# Designing a nanobody against toxin YafO

The target is toxin YafO from Pseudomonadota: MALIVEINPDTRAAFLDPTFKKFPGLEQQLIEEFIYCKEHNATTDTFGSDAVFTFPPYAVDAQLARIHIKLPDEQPWPPRTPDRQKKSNTYLVYAQHLWNPDRYSILAVVTPAHDLMSAANTQLISHFSACAEDFHNR

The starting nanobody, numbered sequentially like the target, is: QVQLQESGGGLVQAGGSLRLSCAASGNLSIIRAIGWYRQAPGKEREFVAGIRRTKTYYADSVKGRFTISRDNAKNTVYLQMNSLKPEDTAVYYCAAVTDSGRPDYWGQGTQVTVSS

In silico complex, binder last:
Amino acid sequence: MALIVEINPDTRAAFLDPTFKKFPGLEQQLIEEFIYCKEHNATTDTFGSDAVFTFPPYAVDAQLARIHIKLPDEQPWPPRTPDRQKKSNTYLVYAQHLWNPDRYSILAVVTPAHDLMSAANTQLISHFSACAEDFHNR
Amino acid sequence: QVQLQESGGGLVQAGGSLRLSCAASGNLSIIRAIGWYRQAPGKEREFVAGIRRTKTYYADSVKGRFTISRDNAKNTVYLQMNSLKPEDTAVYYCAAVTDSGRPDYWGQGTQVTVSS
């Protein structure tokens, strides 16, 4: 089955469009790279470590996840970088559909991610989790 | 390791009601959620309704008409289908979403036919 990847309609304007306007063509590039990484279970020099959230329980239930990525103004990882070391302070936040596992919703590009999505700062995680739950409902 | 058994399908007139049951057995500890899907002739299978703990999920086409619920004592999930329309005619399947995050286990299906 071919993967179906959307840009989340509820988060697009605030959390994606500013990045897409800064880097023309990035929207299509991110979608293509995302599909490649999911189909091949792989990383690239700009799409790195990929993990589901393990807390808080609300984010786990929403199937919230993130990939460490490199934006066009950041240096790609060197060619021999192990997958688990491909980490950055820029997250691509997404959710896999709970009922249709070939469907994904890209929710945000977040930077500086370590500050904005820390354990002590759950506002974005809560918001993205709510938007992911809306995605699960359609 | 999980077995799902649907029941309650049948023939009903438009505007009528049916209640489907999905009984779960086996290794219940790996089940995160249970959902109903349906497939009409010549169409792809589509999600209908699902339940995870107490949270419920509905496809737009059934919101307000169908209600999903769970009886934990019986390990059974129900789909109450009201105000049935001919376009609800399909084979209805229940499925269990596991720790994989995917609907990995499926029942055999039960036919629902709504006559005009």

All structures and binding effects described here are computed, not measured.

## CDR2 and the neighbouring loops

The first design, G50H/Y57L, is predicted to weaken binding greatly, so the starting nanobody remains the parent, the design on which new mutations are made. Binder Tyr57 lies against target Leu98, Trp99, Glu133, His136 and Asn137 and hydrogen-bonds to Glu133, while binder Gly50 just brushes Trp99. Leucine cannot form that hydrogen bond, and histidine may crowd the tryptophan. The mutant has no reliable bound structure to confirm either idea.

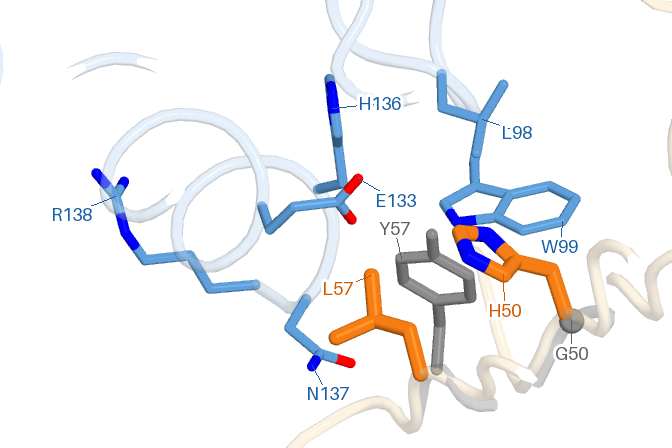
G50H/Y57L overlaid on the parent's pose, with old side chains gray, new ones orange and target residues, including Trp99 and Glu133, blue. Throughout, dashed lines are the polar contacts of just the one model drawn; only those that persist from model to model count as bonds in the text.

R32P/R52L is predicted to strengthen binding and becomes the parent. Binder Leu52 gives up arginine's salt bridge to target Glu133, keeps contact with Asp61 and adds Leu98. Binder position 32 loses its faint contact with target Gln63. The new hydrophobic pairing of leucines may outweigh these and other lost contacts, although neither mutation is tested alone.

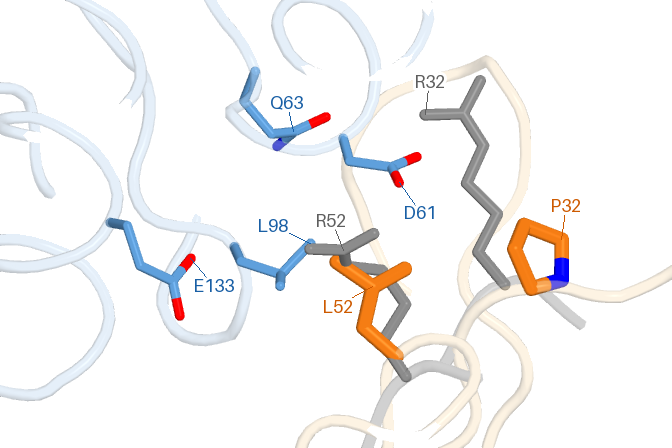
R32P/R52L with target Asp61, Gln63, Leu98 and Glu133.

With G50Y/V97F, predicted binding weakens sharply, and the parent stays. Binder Gly50 and Val97 both border target Trp99, so larger aromatic rings may not fit. No dependable complex emerges, but crowding would suit the results for both histidine and tyrosine at position 50.

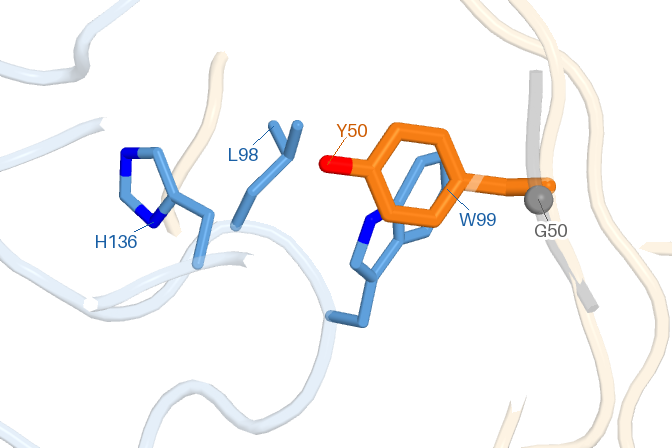
G50Y overlaid on the parent's pose, with target Leu98, Trp99 and His136.

L52K/R53G leaves predicted binding about the same and is not carried forward. Glycine removes the salt bridge from binder Arg53 to target Asp61, while binder Lys52 rests against target Leu98 and Trp99. Gains elsewhere may compensate, including a hydrogen bond from the backbone of binder Tyr58 to target Asn137.

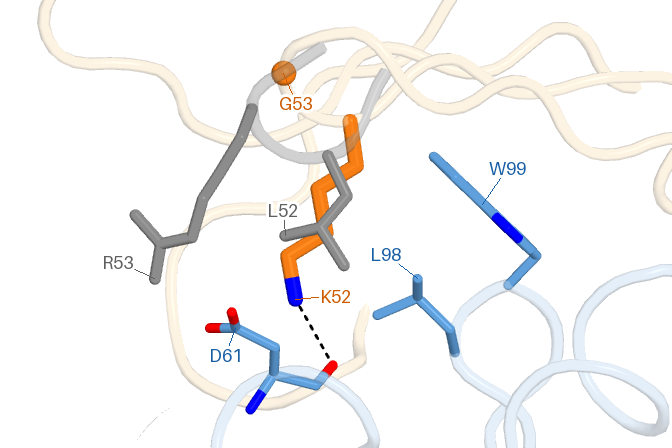
L52K/R53G with target Asp61, Leu98 and Trp99.

R53V/Y57L is predicted to weaken binding severely and is dropped. Valine cannot pair with the charge of target Asp61, and leucine lacks the broad ring and hydroxyl of binder Tyr57. Neither design containing Y57L can be placed on the target with confidence, which casts suspicion on that mutation without isolating it.

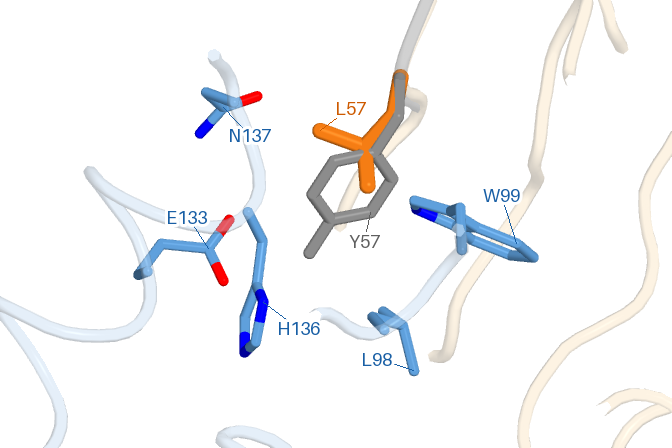
Y57L overlaid on the parent's pose, with target Leu98, Trp99, Glu133, His136 and Asn137.

## CDR1 and CDR3

G35M/P103F brings a large predicted weakening, leaving the parent in place. Binder Gly35 grazes target Trp99, and binder Pro103 sits against target Pro101. Both mutations add bulk, and phenylalanine also removes proline's backbone restraint. Either could disturb the fit, but the mutant's position is uncertain.

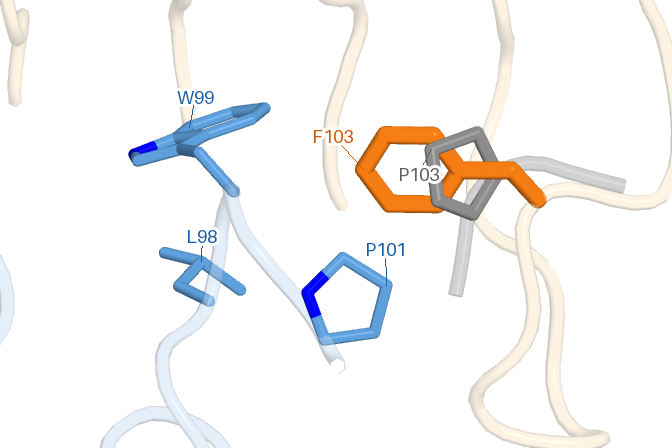
P103F overlaid on the parent's pose, with target Leu98, Trp99 and Pro101.

For G35Y/R53K, binding is also predicted to weaken greatly, and neither mutation is kept. Lysine preserves the positive charge at binder position 53, whereas tyrosine puts a large ring where glycine has only a hydrogen. Crowding near target Trp99 seems the likelier cause, though no trustworthy structure shows it.

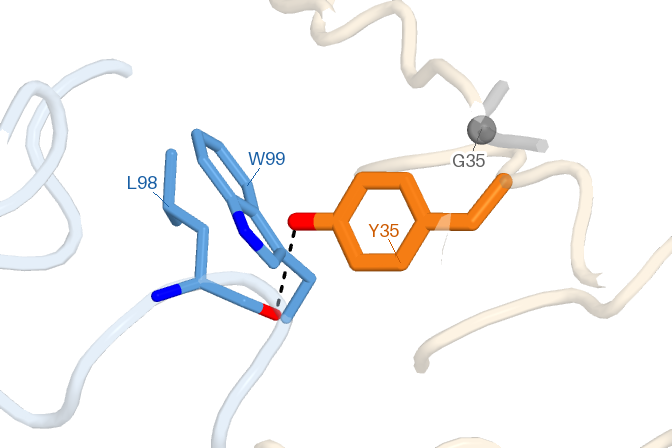
G35Y with target Leu98 and Trp99.

P32R/V97I is predicted to strengthen binding, making it the new parent. The restored binder Arg32 now hydrogen-bonds to target Gln63 and the backbone of Val60. Binder Ile97, one carbon larger than valine, keeps contact with target Trp99 and also reaches Leu98. Binder Arg53 additionally settles against target Asp61. Both polar bonding and closer hydrophobic packing plausibly contribute, in unknown shares.

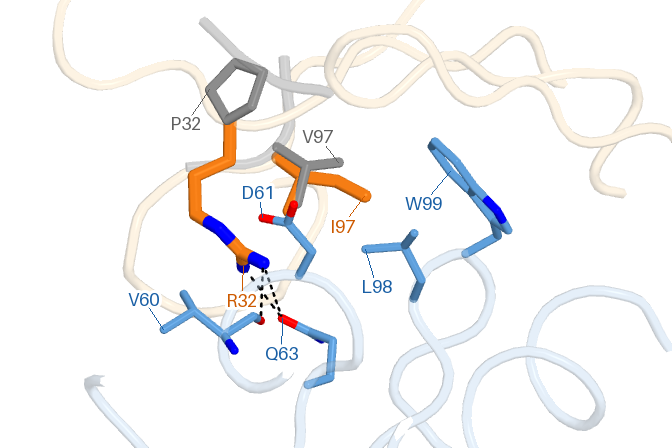
P32R/V97I with target Val60, Asp61, Gln63, Leu98 and Trp99.

## Around target Glu133 and Asp61

Y57N/R102Q is predicted to weaken binding and is set aside. Binder Gln102 touches target Pro101, as arginine does in the parent. Binder Asn57 hydrogen-bonds to target Trp99 and Asn137 but loses Leu98, Glu133 and His136. This suggests that new hydrogen bonds do not make up for the surface a tyrosine covers.

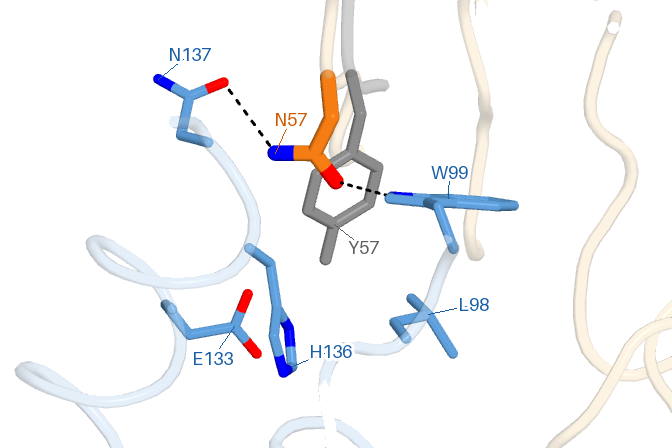
Y57N with target Leu98, Trp99, Glu133, His136 and Asn137.

With L52K/R53L, predicted binding weakens markedly, so the parent stands. Binder Lys52 gains a salt bridge to target Glu133 and a hydrogen bond to the Asp61 backbone. However, binder Leu53 loses hold of Asp61, and the hydrogen bonds from binder Arg32 and Gly101 to the target vanish. Since L52K/R53G removes Arg53 from an earlier parent at no net cost, this wider disruption may matter more than the lost salt bridge alone.

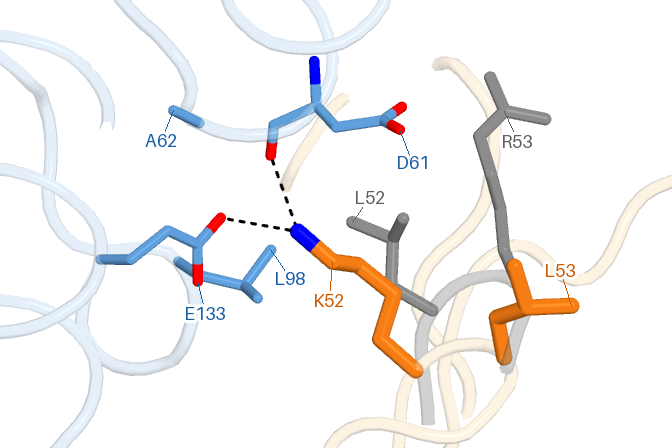
L52K/R53L with target Asp61, Ala62, Leu98 and Glu133.

G35V/L52K is predicted to weaken binding greatly and is discarded. It yields no convincing complex, whereas the earlier designs with binder Lys52 do. That points tentatively to binder Val35, whose branched side chain may be too large beside target Trp99.

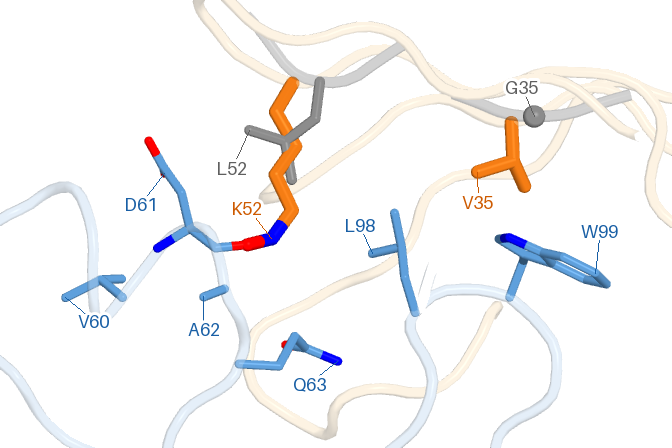
G35V/L52K with target residues including Asp61, Gln63, Leu98 and Trp99.

L52K/K55T also gives a large predicted weakening and is not adopted. Binder Lys52 again pairs with target Glu133, but threonine removes the salt bridge that binder Lys55 makes to the same residue. Binder Arg53 also loses its packing against target Asp61. A charge supplied from another position may therefore be a poor substitute for the original.

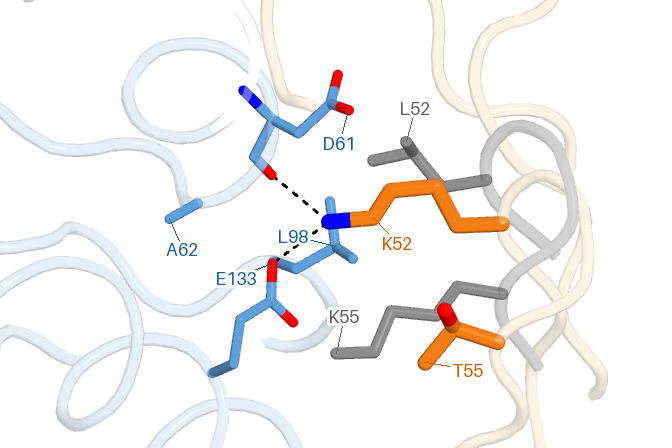
L52K/K55T with target Asp61, Ala62, Leu98 and Glu133.

## The target loops carrying Gln63 and Pro101

R32I/G35E is predicted to weaken binding steeply, and the parent is retained. Isoleucine cannot reproduce the side-chain hydrogen bonds of binder Arg32, and glutamate brings bulk and charge close to target Trp99. Both are plausible costs, but the bound arrangement is too uncertain to tell them apart.

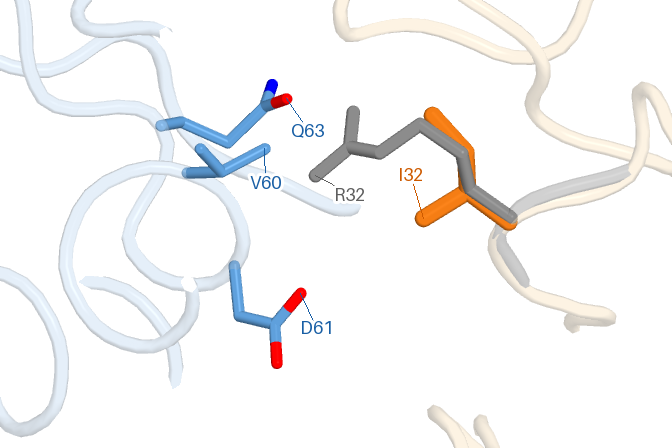
R32I overlaid on the parent's pose, with target Val60, Asp61 and Gln63.

Under K55N/P103M, predicted binding is much weaker, and the design goes no further. Neutral binder Asn55 cannot form a salt bridge and hardly reaches target Glu133. Binder Met103 only skims target Leu98, and neither it nor binder Arg102 lies against target Pro101. The backbone of binder Gly101 also releases target Gln63, suggesting that proline helps hold CDR3 in shape.

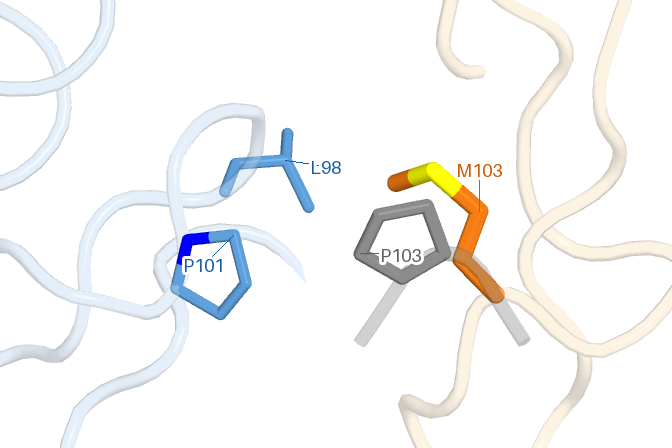
P103M with target Leu98 and Pro101.

R32S/T56N is predicted to weaken binding greatly and is passed over. Binder position 56 stays marginal to target Asn137, but the short Ser32 loses the hydrogen bonds to target Val60 and Gln63. Binder Arg53, Ile97 and Gly101 also lose contacts. New interactions with target Asn137 and Arg138 apparently fail to compensate.

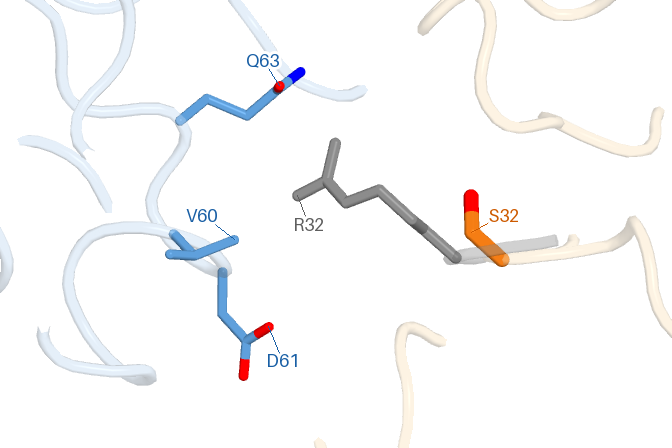
R32S with target Val60, Asp61 and Gln63.

With R32W/G35M, predicted binding again weakens severely, and the parent is unchanged. Tryptophan lacks the flexible, charged tip of binder Arg32, and methionine may crowd target Trp99. As with every replacement of binder Gly35, no reliable complex is available to settle the cause.

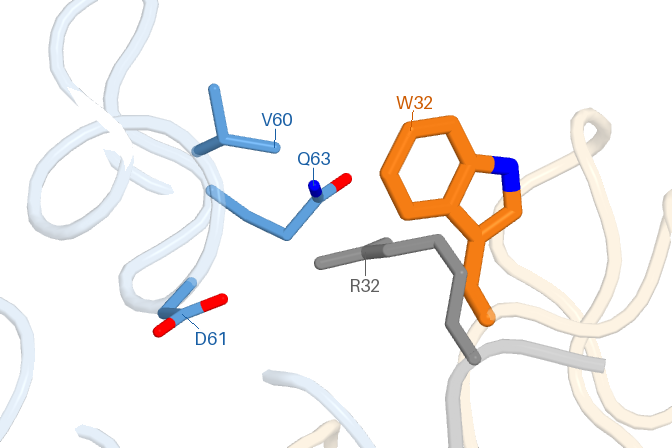
R32W overlaid on the parent's pose, with target Val60, Asp61 and Gln63.

## The whole interface

The best design carries R52L/V97I, with binder position 32 back at its original arginine, and is predicted to bind far more strongly than the starting nanobody: QVQLQESGGGLVQAGGSLRLSCAASGNLSIIRAIGWYRQAPGKEREFVAGILRTKTYYADSVKGRFTISRDNAKNTVYLQMNSLKPEDTAVYYCAAITDSGRPDYWGQGTQVTVSS

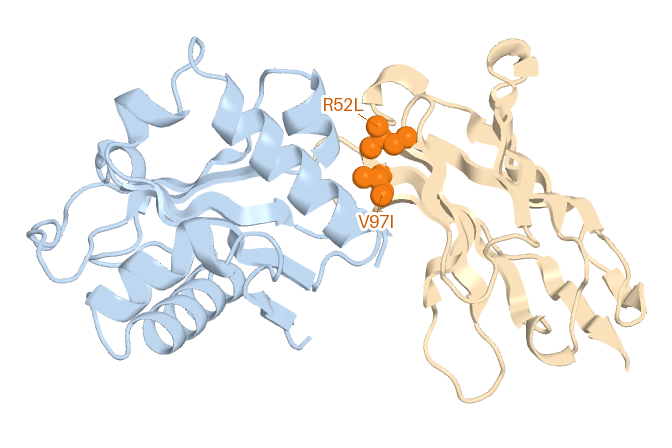
The final complex, with the target pale blue, the binder pale orange and the R52L/V97I side chains as orange spheres.

The predictions favor a binder that surrounds YafO's Leu98 and Trp99 with fitted hydrophobic side chains. Binder Leu52 and Ile97 serve here alongside Ala33, Tyr37 and Phe47, while the aromatic Tyr57 spans from this loop to the target helix bearing Glu133.

Around that core, the predictions favor long, basic binder side chains: Arg32 for target Val60 and Gln63, Arg53 for target Asp61, and Lys55 for target Glu133. They also favor keeping binder Pro103 against target Pro101.

The changes they disfavor are side chains added at binder Gly35 or Gly50, smaller replacements for Tyr57, and new contacts gained at the expense of the existing polar network. Because every design pairs two mutations, these single-position preferences remain inferences.